The starting design is a helical minibinder directed at a nucleoside diphosphate kinase regulator from Oceanospirillaceae.

Target: MSELPPIKVTELDIDRLEGMLDKTPYRGDASYDSLREELARAIVVKADEMPDDVVRMNSTVTFEVEESGRQFHLTLCYPHEIKGQPETLSIFAPIGSALLGLSVGQRIDWELPDTKHRHVKIIKVENPQPSN

Starting binder: GKLMSEKEIKEFVKKFFNFRGEEDVRYAVKTAKEIVFNKNASEHILIDVQPILQTLLLYASEKNDPEMEKEVKEYYKALQKRLEKMRQ

Backbone model:
Amino acid sequence: MSELPPIKVTELDIDRLEGMLDKTPYRGDASYDSLREELARAIVVKADEMPDDVVRMNSTVTFEVEESGRQFHLTLCYPHEIKGQPETLSIFAPIGSALLGLSVGQRIDWELPDTKHRHVKIIKVENPQPSN
Amino acid sequence: GKLMSEKEIKEFVKKFFNFRGEEDVRYAVKTAKEIVFNKNASEHILIDVQPILQTLLLYASEKNDPEMEKEVKEYYKALQKRLEKMRQ
């Protein structure tokens, strides 16, 4: 059994993610248990204390697949936020949930449907602008 | 032709991330297409397929398979139009 370190999640993001997972159609669906467990172990931080290089909800993430050198530039979104906009990634896609809480320079293992594992490296994180 | 039931679709969603090999990928693309164009698919079923299509799109891009990428992109766009319509 792999023991991954806890991720950092903002107060807003943990409230929204857990709230969503407690409602239909996600409530009681074991498909989301891995994400529930990760959130239960998360270190909750205030938005102004979250480092700028850490992926949060609505971050635009540039990541590289090291094996191919291909880069992806995608915004991590809740499913209801995806409205035909290009370059969005659902939190429920495996790579999407895996990116949450990572920082620039971190690597993760990404298993693709062809059973080949890829090593994904976070290149850049662009967070939504605070609004005043 | 017989359309997949909601139960069959949920089983596909659960199994997708355990698929192994190129044969299973082709099955996943075909099945995702059938769900996206199934008039009776509910909103929550389409939401469940959304990350599957994103994963297949990223897979096609990483493999440098432009024909698969174009095909999956078409299904993804169709999915998004249906979801937008349902949300009003």

The binder lays its third helix across the target, with P51 against target F92 and A93 and L58 against target F72, L74 and W110. Its first helix and the following loop reach target D29, P94 and P113. All structures and changes in binding described here are predictions, and none has been measured. Each mutant is compared with the parent, the best design up to that point, and swaps always refer to binder residues.

In N64S+Q80E, the old asparagine grazes target R70, while the glutamine hydrogen-bonds to the backbone of target I82 and rests on G84. The modelled interface is essentially unchanged, and the parent stays. S64 has no lasting contact and E80 keeps only G84, so the lost hydrogen bond appears dispensable.

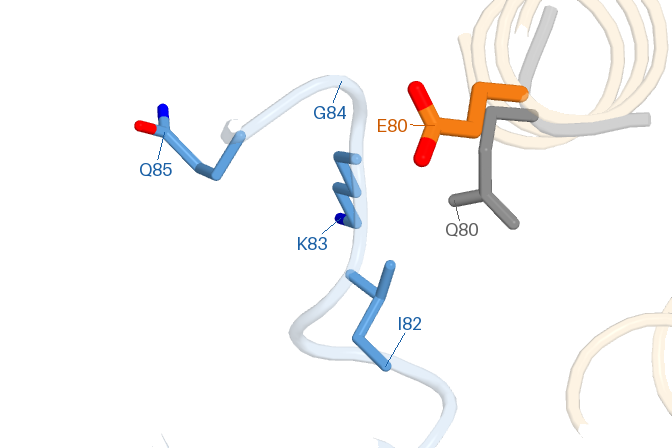
Q80E beside target I82, K83, G84 and Q85, with the old side chain gray, the new one orange and target residues blue. These views use one predicted model apiece and draw its polar contacts as dashes; some don't hold up in repeat predictions, and the text doesn't count them.

S61A+E84Y replaces a serine that touches target F72 and bonds through its backbone to R70, along with a glutamate that has no steady partner. The modelled interface improves, and this mutant becomes the parent. A61 keeps both contacts and also packs against target R70, while Y84 makes no stable contact. Alanine may suit the helix and its aromatic neighbor better, but neither swap is tested alone.

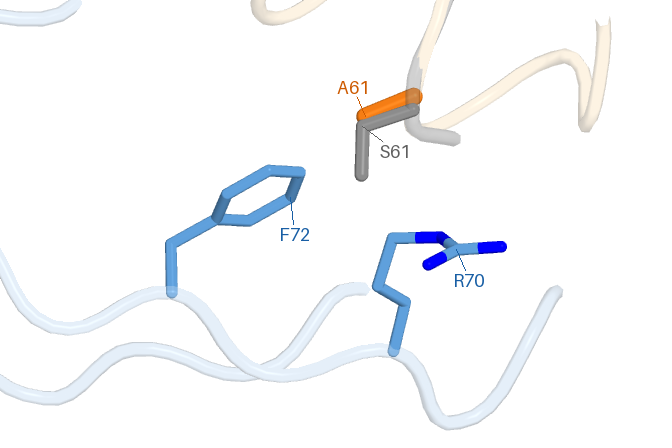
S61A with target R70 and F72.

Q54H alters a glutamine that hydrogen-bonds to the backbone of target T88 and S90 and lies against L89. The modelled interface deteriorates sharply, and the swap is dropped. Histidine retains the bond to S90 but loses the one to T88. A rigid ring probably cannot bridge the strand as the longer, flexible amide does.

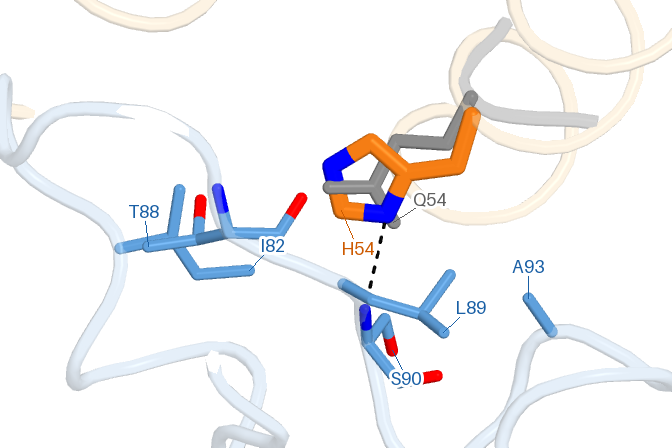
Q54H among target I82, T88, L89, S90 and A93.

F17M+R20P removes a phenylalanine resting on target P94 and an arginine paired with target E111. The result is an improved modelled interface, and both swaps are carried forward. M17 settles on target S31 and F92, P20 takes over P94, and binder K14 gains target A30 and S31. Closer seating of the first helix may outweigh the lost salt bridge, though the credit belongs to the pair.

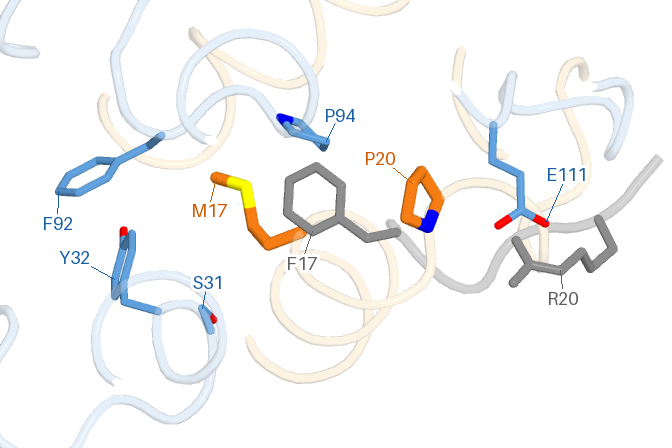
F17M+R20P near target S31, Y32, F92, P94 and E111, with the old binder laid onto the new pose.

M17Q+L58Y changes that methionine, on target S31 and F92, and the leucine lying against target F72, L74 and W110. The modelled interface deteriorates severely, so the parent stands. No reliable pose emerges. Both swaps bring polar groups to largely nonpolar contacts, and tyrosine adds bulk, so either could be responsible.

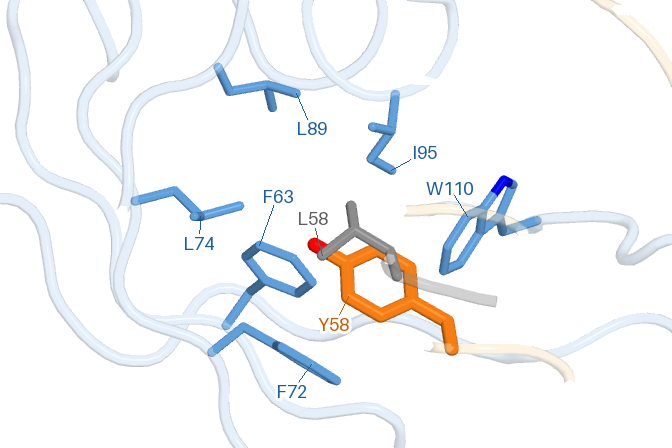
L58Y with target F63, F72, L74, L89, I95 and W110.

P51A acts on the third helix where it meets target F92 and A93. Here the modelled interface improves, giving a new parent. Alanine touches the same two residues, while binder I47 gains target P79 and F92, and binder G21 forms a backbone bond with target T115. Proline lacks the amide hydrogen that a helix uses for bonding, so replacing it plausibly lets the helix sit better.

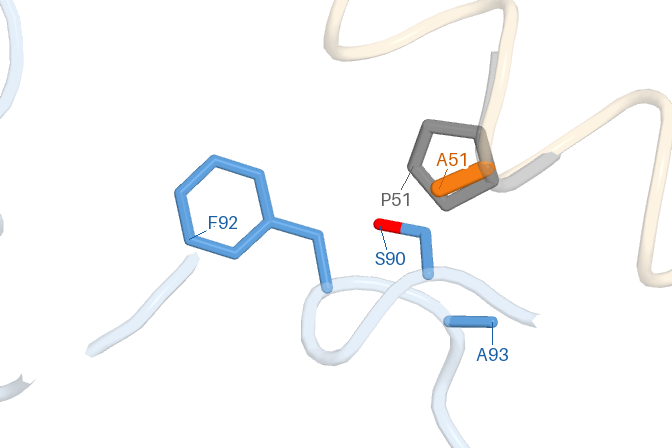
P51A beside target S90, F92 and A93.

Q54H+Q80S combines a change at the glutamine bonded to target T88 and S90 with one at the glutamine resting on target G84. A large deterioration of the modelled interface follows, and neither swap is kept. S80 still touches G84, but H54 makes no hydrogen bonds. The binder shifts, and its first helix loses target D29, A30 and S31. Given its effect alone, histidine is the likely cause.

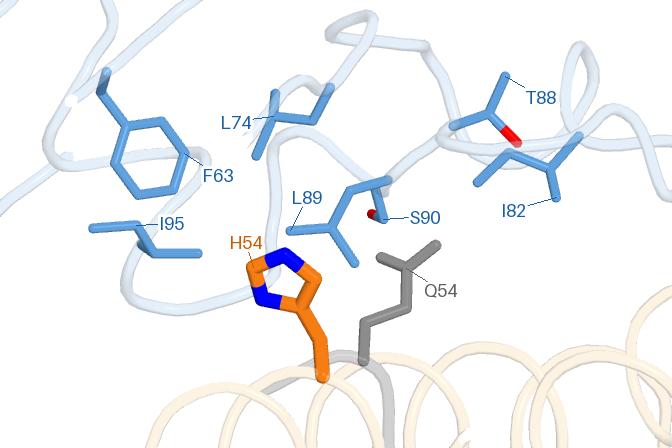
Q54H with target L74, I82, T88, L89 and S90.

I47V+Q54H pairs the same replacement of the strand-binding glutamine with a shortening of the isoleucine on target P79 and F92. Again the modelled interface deteriorates steeply, and the parent is retained. V47 trades F92 for I82, H54 bonds to T88 but not S90, and the pose shifts. In none of these three mutants does histidine hold both backbone sites.

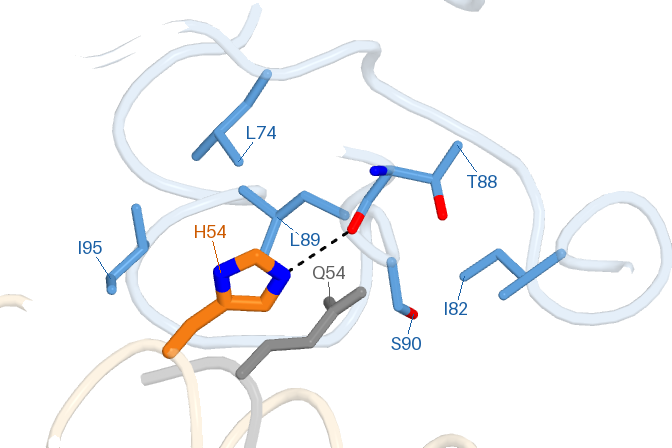
Q54H facing target T88, L89, S90 and I95.

V25Y+Q50F puts aromatic rings in place of a valine on target P113 and D114 and a glutamine on target I82. The modelled interface deteriorates greatly, and the mutant is set aside. F50 still meets I82, but Y25 finds no steady partner, and binder K14 and F16 lose packing contacts. Tyrosine may be too large to sit against this target loop, although F50 could share the blame.

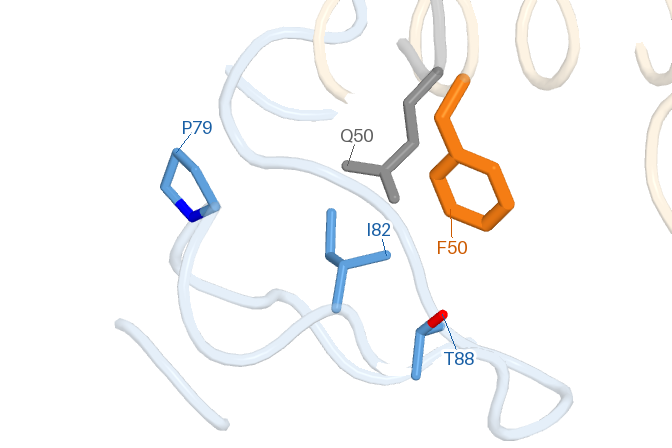
Q50F near target P79, I82 and T88.

K14R exchanges one basic side chain for another over target A30 and S31. The modelled interface holds level, leaving the parent in place. Arginine keeps both contacts and adds a bond from its backbone to S31, so either long side chain seems adequate.

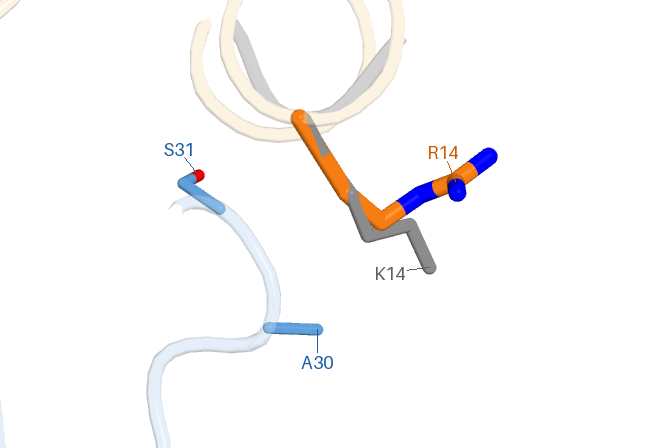
K14R with target A30 and S31.

N38D+K81L involves two residues without stable target contacts. There is no appreciable change in the modelled interface, and the swaps are not retained. The replacements also lie clear of the target, which probably explains the indifference.

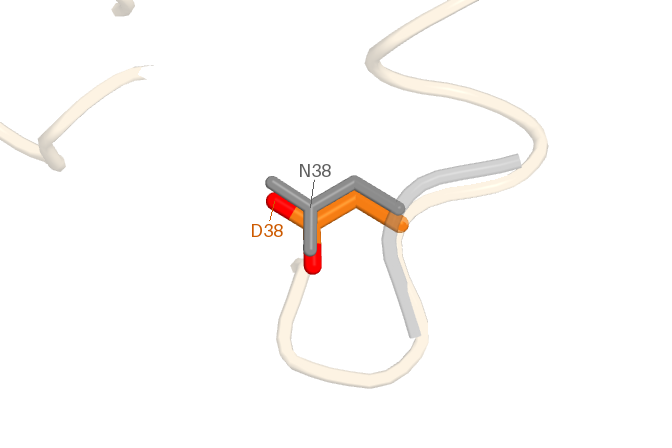
N38D, with no target residue close enough to draw.

N18D+P20Y changes an asparagine bonded to the backbone of target A30 and a proline that now only brushes P94 and the E111 to D114 stretch. The modelled interface deteriorates heavily, and the parent remains. Y20 packs against target L112, P113 and T115, but D18 loses its partner and the bond between binder G21 and target T115 disappears. Aspartate cannot donate a side-chain hydrogen bond as asparagine can, and tyrosine may displace the loop.

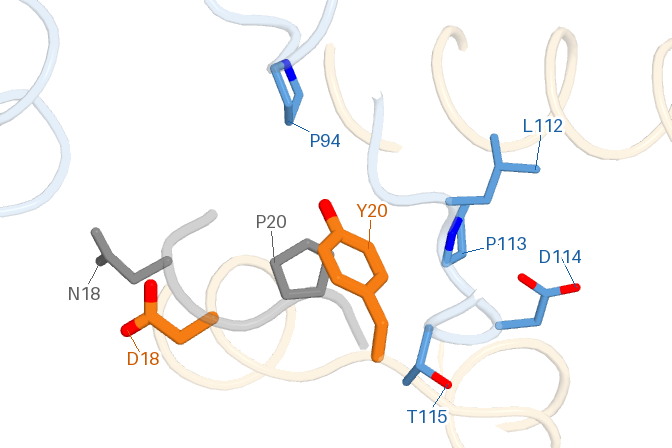
N18D+P20Y near target P94, L112, P113, D114 and T115, with the old binder laid onto the new pose.

P20I+V25R replaces the same lightly touching proline and the valine on target P113 and D114. The modelled interface deteriorates, and both swaps are discarded. I20 has no steady contact, R25 only skims P113, and the backbone bond to target T115 is lost. Proline may help by shaping the loop, and compact valine may fit where longer side chains do not.

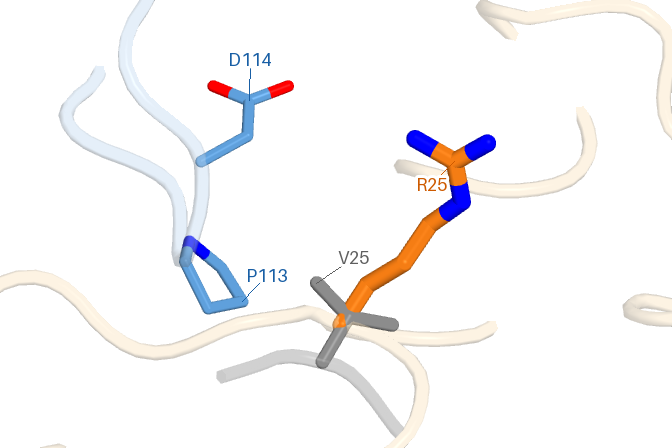
V25R beside target P113 and D114.

Q50F+A51F enlarges neighboring residues that touch target I82 and target F92 and A93, respectively. A drastic deterioration of the modelled interface leaves the parent in place. No dependable pose is found. Because the earlier mutant with F50 still had a pose, crowding at position 51 is a plausible cause.

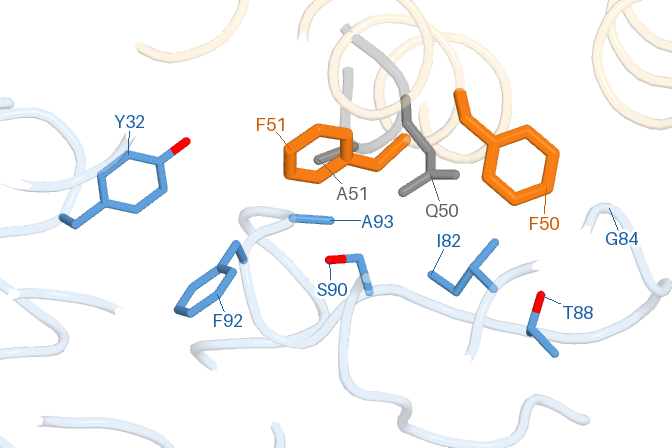
Q50F+A51F among target Y32, I82, T88, S90, F92 and A93.

P66E replaces a fourth-helix proline with no lasting target contact. The modelled interface stays much the same, as does the choice of parent. Glutamate makes no contact either. The backbone bond to target T115 also disappears here, so its loss alone probably does not explain the earlier setbacks.

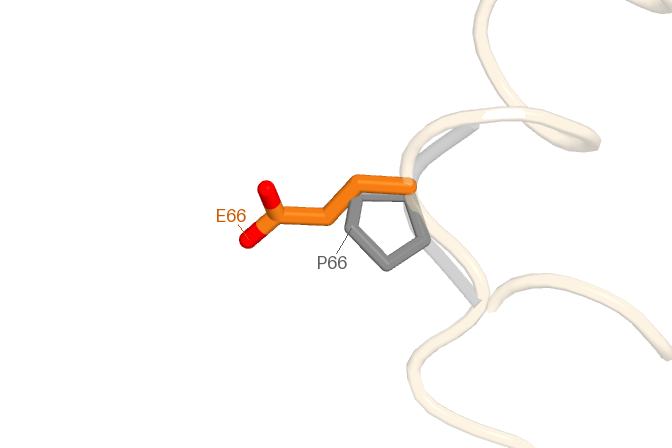
P66E, with no target residue within drawing range.

L58I+E62D alters the leucine on target F72, L74 and W110 and the glutamate that touches target V65, hydrogen-bonds to S68 and pairs with R118. The modelled interface neither improves nor deteriorates noticeably, and the parent stays. All these contacts survive, suggesting that shape can vary somewhat if one position remains aliphatic and the other acidic.

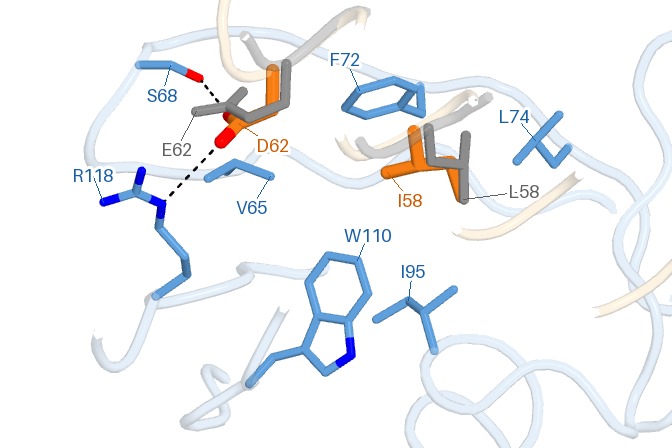
L58I+E62D with target V65, S68, F72, L74, W110 and R118.

E23W+A61L changes a glutamate bonded backbone to backbone with target D114 and the alanine beside target R70 and F72. The modelled interface is about as before, so neither swap is adopted. W23 gives up that bond and rests on target P113, while L61 packs against R70 and F72. Both sites appear to have spare room, with no net gain from filling it.

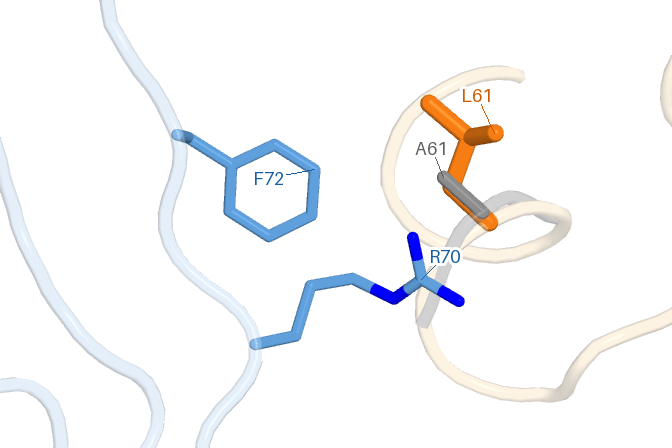
A61L against target R70 and F72.

The best design overall carries F17M+R20P+P51A+S61A+E84Y. Its modelled interface is confidently predicted and greatly improved over the start.

Final binder: GKLMSEKEIKEFVKKFMNFPGEEDVRYAVKTAKEIVFNKNASEHILIDVQAILQTLLLYAAEKNDPEMEKEVKEYYKALQKRLYKMRQ

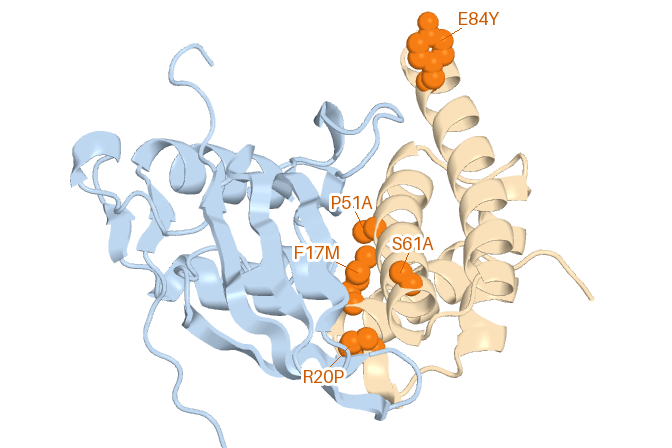
The final complex, with the target pale blue, the binder pale orange and side chains that differ from the start as orange spheres.

For this target, the predictions favor a third helix with small alanine at 51 against target F92 and A93, and glutamine at 54 bridging the backbone of target T88 and S90. Further along, they favor an aliphatic residue at 58 against target F72, L74 and W110, a nonpolar one at 61, and an acid at 62 facing target R118. In and beyond the first helix, the preferred combination is M17 on target S31, Y32 and P94, N18 bonded to target A30, P20 in the loop, and compact V25 on target P113.

The clearest thing to avoid is histidine at 54, and proline at 51 also fares worse than alanine. Bulky replacements at 20, 25, 50, 51 and 58, glutamine at 17 and aspartate at 18 warrant caution, although each is seen only in combination with another swap.